# Antibody variants against translation initiation factor IF-1 1

The target was translation initiation factor IF-1 1 from Cupriavidus metallidurans.

Target sequence: MAKEELIEFGGVVSEALPDNRYRVTLENGVEIWAYASGKMQKHRIRILAGDRVTLEMSPYDLTKGRINFRHKS

Starting Fv, with the heavy chain (HC) and light chain (LC) each numbered sequentially: VH: QVQLQESGPGLVKPSQTLSLTCSFSGFSSSPGYSQDGWIRQPSGKGLEWLAHILRDEILLYNPSLKSRLTISKDTSKNQVSLKITSVTAADTAVYFCAHTIVVAGGKLYWGQGTLVTVSS VL: DIQMTQSTSSLSASVGDRVTITCRASQSIDNSLNWYQQKPGKAVKLLIYYTNTLASGVPSRFSGSGSGTDYTLTISSLQQEDFATYFCQQTYDGPPTFGQGTKLEIK

Predicted structure:
Amino acid sequence: MAKEELIEFGGVVSEALPDNRYRVTLENGVEIWAYASGKMQKHRIRILAGDRVTLEMSPYDLTKGRINFRHKS
Amino acid sequence: QVQLQESGPGLVKPSQTLSLTCSFSGFSSSPGYSQDGWIRQPSGKGLEWLAHILRDEILLYNPSLKSRLTISKDTSKNQVSLKITSVTAADTAVYFCAHTIVVAGGKLYWGQGTLVTVSS
Amino acid sequence: DIQMTQSTSSLSASVGDRVTITCRASQSIDNSLNWYQQKPGKAVKLLIYYTNTLASGVPSRFSGSGSGTDYTLTISSLQQEDFATYFCQQTYDGPPTFGQGTKLEIK
């Protein structure tokens, strides 16, 4: 049983949406839909437009990403 | 504008290898990831995911069929192929290819499907 | 693998009816649920992704709801062109899996 490796991307949050959802512009200029990881929600990490983030995508579904880290710089 | 066209043999005899090709066009350039895959639907039944190929190097197969499936991509021809070995009547289905482009909300394109019948 | 169950395989309705199609996952899928429409001889069409977001070009009479393991697709006023088969799909974890489909027929 193989475990699927997640694909990581860097991006900048374009818009914060309700229910911990976001639009994120990737390094290549493509905008994707994203949501905050449960860990980030549990630790109450606020994510705002303009924030730099790292997100993960399932290789089974490239229509959305999961934000797992917010960069301070 | 984006077009996907499945091509297959129509009829295949049991125990032979089924080969399918998907040709796609209408892409100018794809700045993000793209993902190509195959889904099938037996007559009057549900959809069954078969395989994806990502970045030409990450190959994902339905575990229940993995020993019989091979997915490949020829980027110079904009083609994705699927082979299914040792076919039986259970492999009779309409076969769809699909292409996903990473954009806001994702864009998922399906072909119209090609019927493959496994019969002697 | 996460199994998706559409308990109703066929549903009869009339034009103008409100129709609800249900889908249940074998475990929580955190709203990672899509709905597709299939008509014979035509490409499969994405209707809704992430539980309740309409895909581009989809009429507003389609809506989605749900959470956890239980999800629904609603057509608020059925039109002639809506007679088709509808599939749910989870994309939360493992291989993407589809429900068996619900065929919506004219009463």
């Amino acid at each position: 049983m193989a475990k699927e490796e997640l694909i990581e991307f860097g991006g900048v949050v374009s818009e914060a949406l309700p229910d911990n959802r976001y639009r994120v512009t990737l390094e290549n200029g493509v905008e994707i839909w994203a949501y905050a990881s449960g860990k980030m929600q549990k630790h109450r990490i606020r994510i705002l437009a303009g924030d730099r983030v790292t997100l993960e995508m399932s290789p089974y579904d490239l229509t959305k990403g999961r934000i797992n880290f917010r960069h301070k710089s | 504008q984006v077009q996907l066209q499945e091509s297959g043999p129509g009829l295949v005899k049991p125990s032979q290898t089924l080969s399918l090709t998907c040709s796609f066009s209408g892409f100018s350039s794809s700045p993000g990831y793209s993902q190509d895959g195959w889904i099938r639907q037996p007559s009057g039944k549900g959809l069954e995911w078969l395989a994806h190929i990502l970045r030409d190097e990450i190959l994902l197969y339905n575990p229940s069929l993995k020993s019989r499936l091979t997915i490949s991509k020829d980027t110079s021809k904009n083609q994705v192929s699927l082979k299914i070995t040792s076919v039986t009547a259970a492999d009779t289905a309409v076969y769809f290819c699909a292409h996903t482009i990473v954009v806001a909300g994702g864009k998922l394109y399906w072909g119209q499907g090609t019927l493959v019948t496994v019969s002697s | 693998d996460i199994q998706m169950t559409q308990s109703t395989s066929s549903l009869s309705a009339s034009v103008g009816d409100r129709v609800t199609i249900t889908c249940r996952a074998s475990q929580s899928i955190d709203n990672s649920l899509n709905w597709y429409q299939q008509k014979p001889g035509k490409a499969v069409k994405l209707l809704i992704y992430y539980t309740n977001t309409l895909a581009s070009g989809v009429p507003s009479r389609f809506s989605g709801s749900g959470s956890g393991t239980d999800y629904t697709l609603t057509i608020s006023s059925l039109q002639q062109e809506d007679f088709a088969t509808y599939f749910c799909q989870q994309t939360y974890d493992g291989p993407p899996t589809f429900g068996q489909g619900t065929k919506l027929e004219i009463k």

However reasonable they look, all structures and binding effects described here were computed, and none was measured.

## The heavy-chain loops

HC V102Y, in CDR-H3, left predicted binding about where it was. The replacement exchanged a small branched side chain for a large aromatic one. Neither the starting design nor this variant could be placed reliably on the target, so there were no contacts to compare, and the start remained the running best.

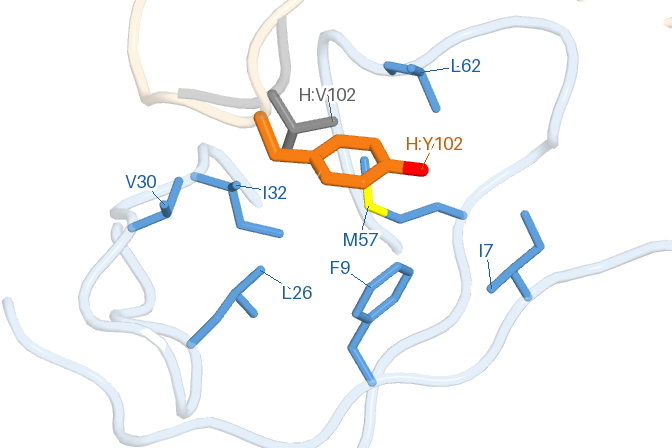
HC V102Y with target Phe9, Ile32, Met57 and Leu62; in all close-ups the old side chain is gray, the new one orange and the target's residues blue. Dashes in these pictures mark polar contacts in a single prediction; the discussion ignores those that don't recur across predictions.

Further along CDR-H3, HC G105A made no appreciable difference to predicted binding. Alanine adds a methyl group and narrows the backbone conformations open to glycine, but the antibody's position on the target stayed uncertain. Glycine was kept.

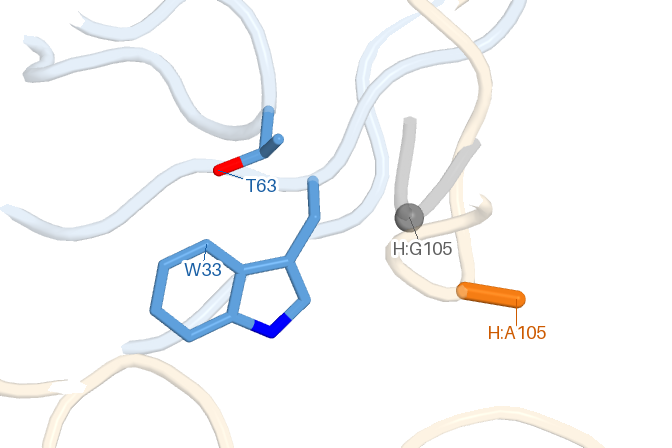
HC G105A, shown with target Trp33 and Thr63.

With HC L54M, in CDR-H2, predicted binding was much the same as for the start. This was a conservative exchange of a branched hydrophobic side chain for a more flexible one. No dependable binding mode emerged, and it was not carried forward.

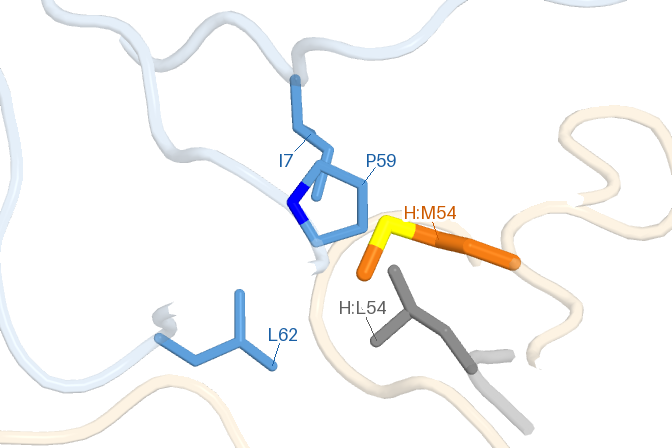
HC L54M alongside target Ile7, Pro59 and Leu62.

HC A104M brought neither a predicted gain nor a loss. Methionine offered CDR-H3 more reach and more nonpolar surface, but the modelled complex was too uncertain to say whether either was used. The running best retained alanine.

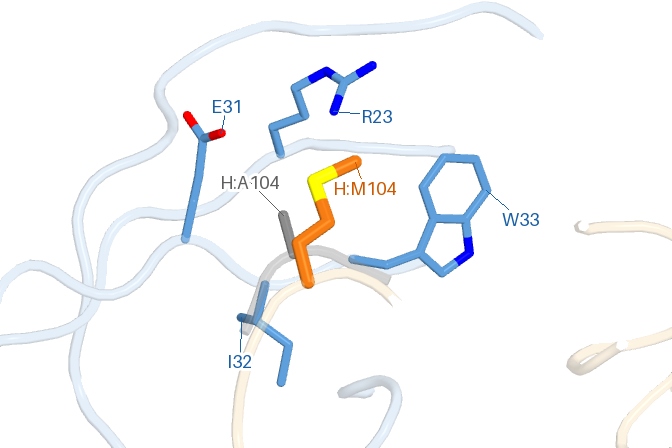
HC A104M with target Arg23, Glu31, Ile32 and Trp33.

The CDR-H2 replacement HC L60H was predicted to be roughly neutral. It put a polar ring capable of hydrogen bonding in place of an aliphatic side chain. The docking remained unresolved, so no partner could be assigned to the histidine, and leucine stayed.

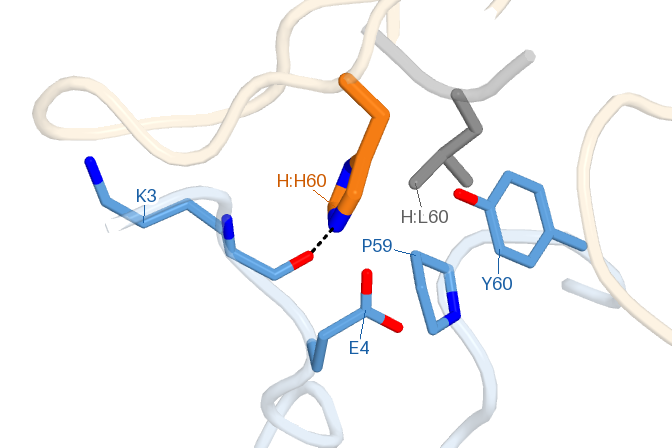
HC L60H and target residues Lys3, Glu4, Pro59 and Tyr60.

In CDR-H1, HC Q35K scarcely moved predicted binding. Turning a neutral amide into a positive charge did not settle the antibody into a definite orientation, and the variant was set aside.

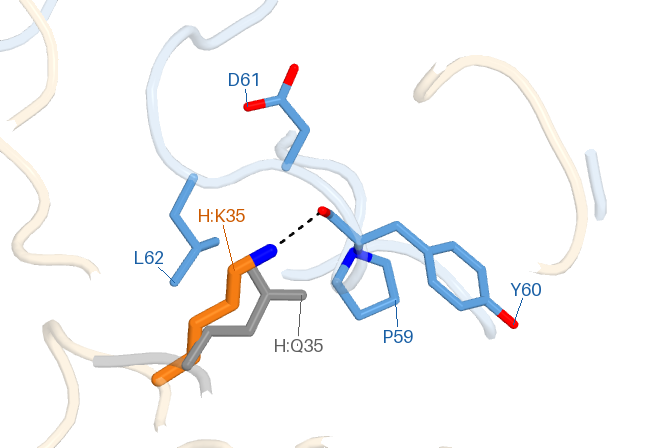
HC Q35K with the target stretch from Pro59 to Leu62.

Predicted binding held level with HC P31Q, also in CDR-H1. Removing proline frees the backbone and restores an amide hydrogen, but without a trustworthy complex any effect on contacts could not be read. The start was still the running best.

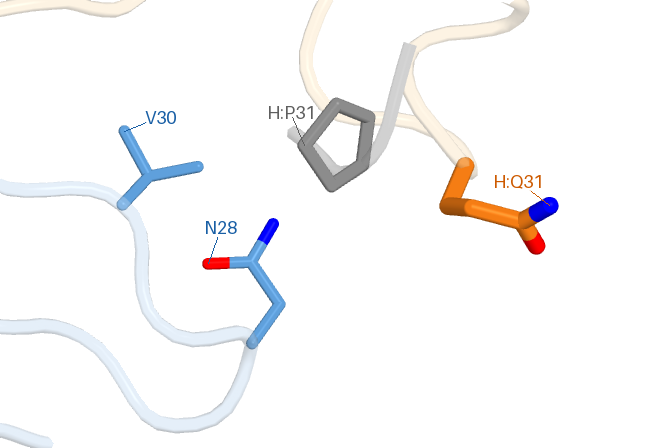
HC P31Q, shown with target Asn28 and Val30.

HC Y33P, in the same loop, was predicted to bind about as well as the start and was not adopted. Trading an aromatic ring for proline is chemically drastic, yet both designs lacked a well-defined placement. A neutral result on such a background said little about whether the tyrosine would matter in a formed interface.

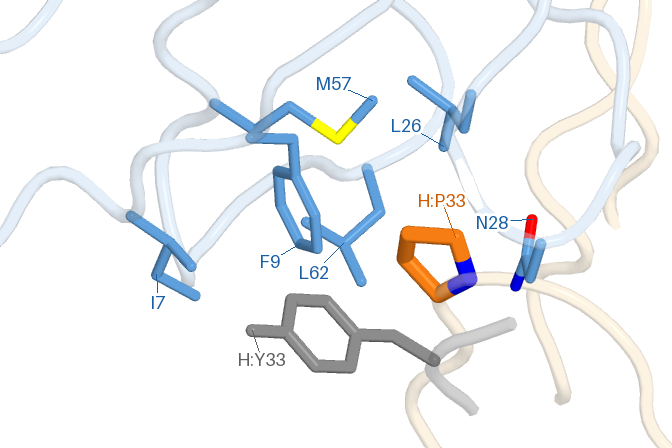
HC Y33P with target residues including Phe9, Leu26 and Asn28.

## CDR-H2 and the target loop around Tyr60

HC R55F was predicted to boost binding, and this variant became the running best. With arginine there had been no reliable model of the complex; with phenylalanine there was one, and the new ring rested against target Leu62. A plausible reading is that this nonpolar part of the target suited an aromatic ring better than a charged guanidinium group, which is costly to withdraw from water.

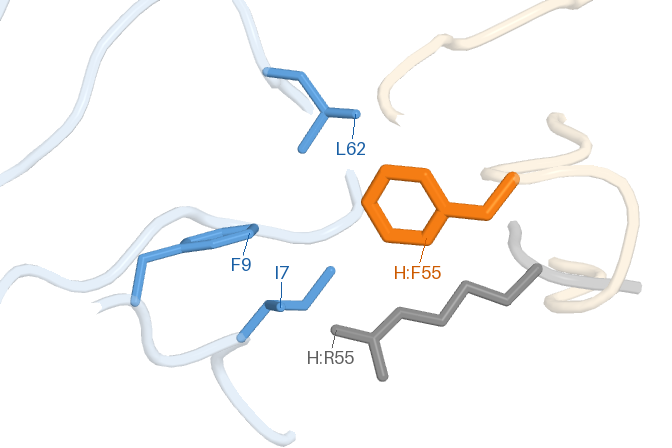
HC R55F with target Ile7, Phe9 and Leu62.

On that background, HC H52I gave weaker predicted binding. HC His52 had packed against target Tyr60, whereas the isoleucine variant could no longer be positioned with confidence. The flat imidazole probably fitted the tyrosine ring in a way that a branched aliphatic group could not, so greater hydrophobicity alone was no help. Histidine was retained.

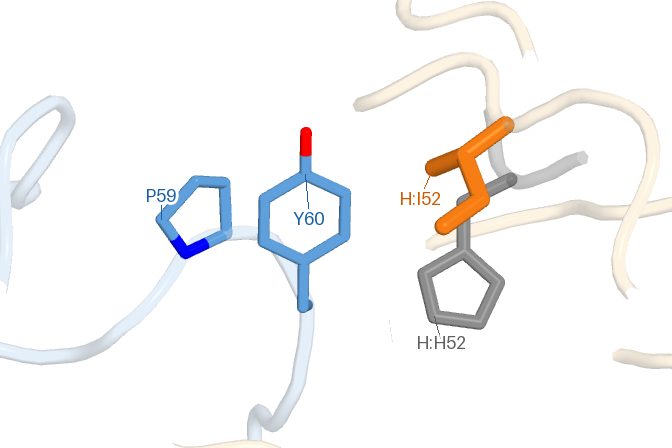
HC H52I beside target Pro59 and Tyr60.

## The light-chain side of the interface

LC S32D, in CDR-L1, produced a large predicted gain. The serine had only grazed target Tyr35 and Lys64. Aspartate formed a salt bridge with target Lys64, hydrogen-bonded to the backbone of target Met1 and packed against that residue as well. In CDR-L3, LC Tyr92 also came to lie against target Met1 and Ala2, making a main-chain hydrogen bond with the latter.

The carboxylate thus seemed to do two jobs, pairing with a positive charge and helping to hold the target's N-terminus where a second loop could engage it. The replacement joined HC R55F in the running best.

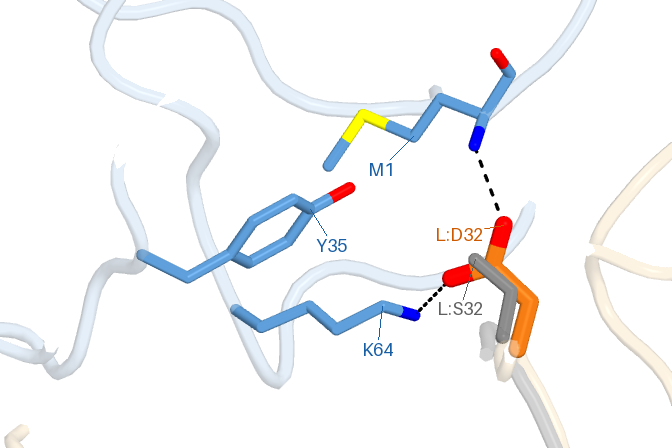
LC S32D with target Met1, Tyr35 and Lys64.

LC D93N, in CDR-L3, was predicted to diminish binding. The aspartate had packed against target Ala2 while sitting close to the like charge of target Glu4, so a neutral amide might have looked helpful. Asparagine, however, merely brushed target Lys3 and Glu4, and the surrounding contacts shifted. The hydrogen bonds from LC Asp32 to target Met1, LC Tyr92 to target Ala2 and LC Asn52 to target Arg21 were lost.

In exchange, LC Asp32 formed a salt bridge with target Lys3, while LC Tyr92 packed against that lysine and bonded to the backbone of target Met1. This alternative arrangement of the N-terminus apparently did not repay the losses, and aspartate stayed.

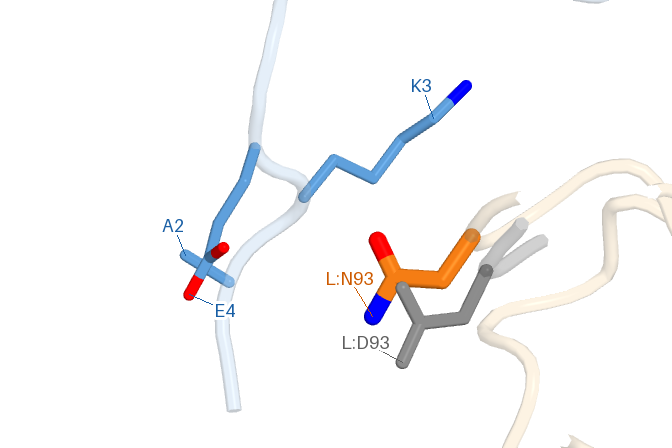
LC D93N, shown with target Ala2, Lys3 and Glu4.

Predicted binding was far weaker with LC D32W. The aspartate had linked target Met1 and Lys64, and with tryptophan in its place no credible docking remained. Loss of the charge was probably only part of the reason, since the earlier serine had still allowed a defined complex. The bulky indole may also have been too large for the site. The running best kept LC Asp32.

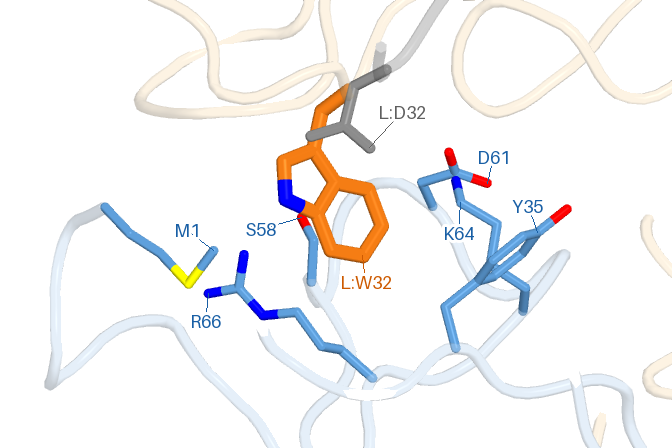
LC D32W with target residues including Met1, Tyr35, Asp61 and Lys64.

In CDR-L2, LC T53N left predicted binding essentially unchanged. Threonine had hydrogen-bonded to target Arg21 and packed against target Trp33; asparagine preserved only the packing. Elsewhere, LC Asn34 gained a hydrogen bond to target Asp61 and LC Tyr49 met target Thr63. These contacts may have offset the missing bond, or that bond may have been worth little. Threonine was carried on.

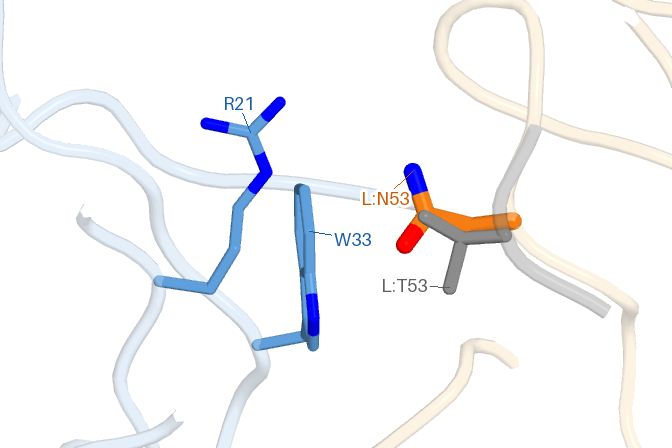
LC T53N alongside target Arg21 and Trp33.

LC D93Y led to a predicted loss. Tyrosine lay against target Met1 instead of Ala2 and removed the like charge near target Glu4. However, LC Asp32 lost its bond to the target Met1 backbone, and LC Tyr92 lost both its packing and its main-chain bond with target Ala2. Two very different replacements for LC Asp93 had now broken the same pair of hydrogen bonds, suggesting that the aspartate supported them indirectly. It was again retained.

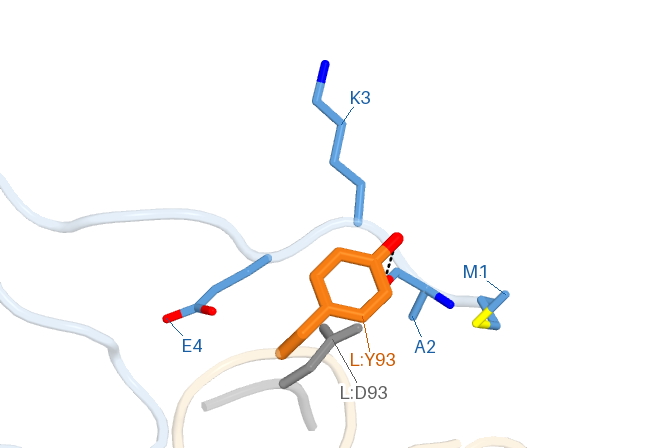
LC D93Y with the target's N-terminal residues, Met1 to Glu4.

The CDR-L1 replacement LC N34E was predicted to diminish binding sharply. Asparagine had made only marginal contact with target Asp61. The longer glutamate reached target Lys64 to form a salt bridge, but also brought its negative charge close to that aspartate. Repulsion between the carboxylates likely outweighed the new ion pair, especially as LC Asp32 already partnered the same lysine. An added contact between HC Tyr33 and target Val30 did not rescue the variant, and it was dropped.

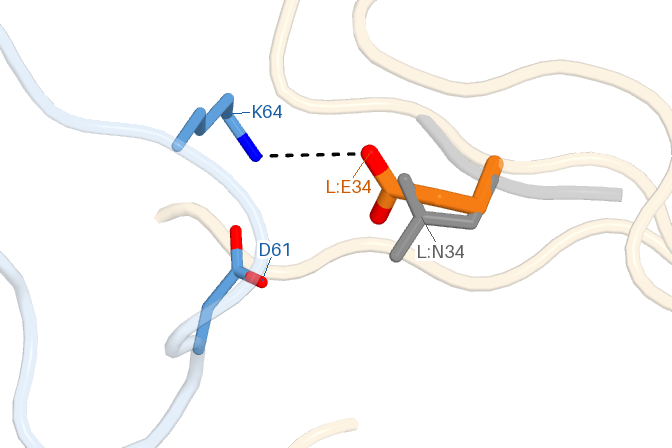
LC N34E with target Asp61 and Lys64.

A large predicted loss followed LC Y92G, in CDR-L3. Tyrosine had packed against target Met1 and Ala2 and bonded to the Ala2 backbone. Glycine held no lasting contact with the target, and the bond from LC Asp32 to target Met1 disappeared too. Glycine can in principle make the same main-chain bond, so the ring's packing, or the more restricted backbone of tyrosine, probably kept the partners aligned. Tyrosine stayed in the running best.

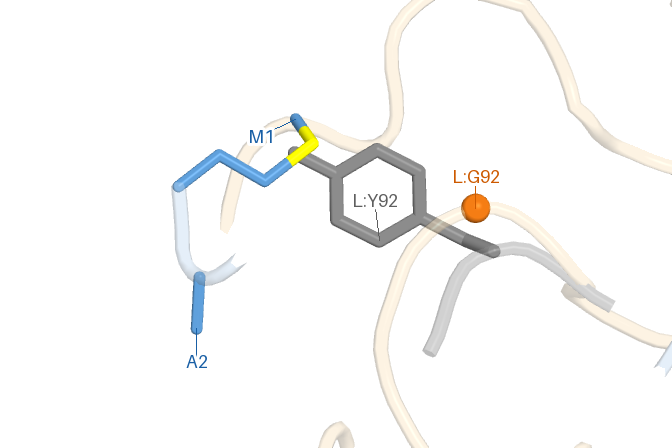
LC Y92G beside target Met1 and Ala2.

With LC G94P, in the same loop, predicted binding was stronger. Glycine had only skimmed target Tyr60, whereas the proline ring packed against both that residue and target Ala2. Further away, HC Gly105 gained a main-chain hydrogen bond with target Thr63, and LC Tyr49 packed against the same threonine. Some packing was given up: HC Val102 left target Ile32, and LC Tyr92 and Asp93 no longer leaned on target Ala2, although the main-chain bond from Tyr92 survived. Proline plausibly helped by filling space and stiffening the loop, two effects that this variant could not separate. It became the running best.

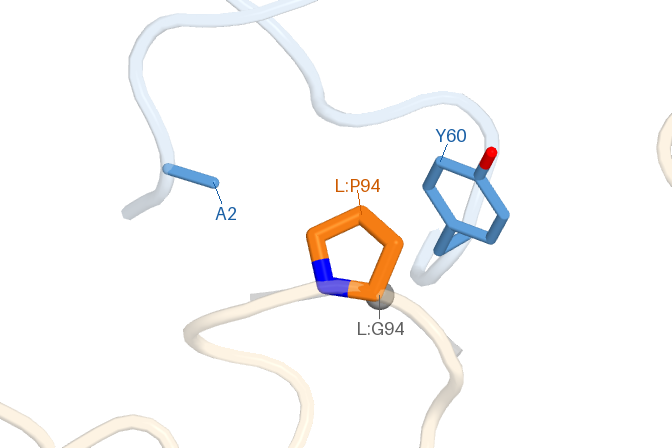
LC G94P with target Ala2 and Tyr60.

## The interface as a whole

The best design overall was HC R55F + LC S32D + LC G94P. Its predicted binding was far stronger than that of the start, and its interface was modelled with confidence.

Final sequence: VH: QVQLQESGPGLVKPSQTLSLTCSFSGFSSSPGYSQDGWIRQPSGKGLEWLAHILFDEILLYNPSLKSRLTISKDTSKNQVSLKITSVTAADTAVYFCAHTIVVAGGKLYWGQGTLVTVSS VL: DIQMTQSTSSLSASVGDRVTITCRASQSIDNDLNWYQQKPGKAVKLLIYYTNTLASGVPSRFSGSGSGTDYTLTISSLQQEDFATYFCQQTYDPPPTFGQGTKLEIK

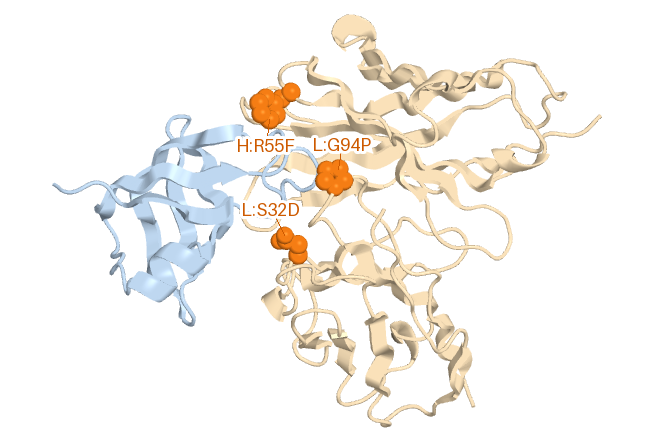
The whole final complex, with the target pale blue, the antibody pale orange and the side chains that differ from the start as orange spheres.

On the heavy-chain side, the predictions favored aromatic and aliphatic groups against the target's nonpolar surface. HC Phe55, first seen against target Leu62, lay on target Ile7 in the final model. HC Tyr33 covered target Phe9, Leu26 and Asn28, and HC Val102 met target Met57 and Leu62. HC Ala104 and Gly105 added main-chain bonds to target Glu31 and Thr63, respectively. Apart from Phe55, these positions were varied only while the complex was undefined, so their side-chain preferences remained open.

Target Tyr60 was surrounded by both chains, through HC Trp49, His52 and Leu60 and LC Pro94 and Pro96. Here the predictions preferred histidine to isoleucine at HC 52 and proline to glycine at LC 94. Target Trp33 drew packing from LC Tyr49, Tyr50 and Thr53, with asparagine tolerated at the last of these.

At the target's N-terminus and Lys64, the predictions favored a compact acid at LC 32, tyrosine at LC 92 and aspartate at LC 93, a combination that maintained the hydrogen bonds to the backbone of target Met1 and Ala2. They argued against arginine at HC 55, a bulky ring at LC 32, an acid at LC 34 beside target Asp61, and CDR-L3 replacements that disturbed those backbone bonds, even when new contacts appeared in return.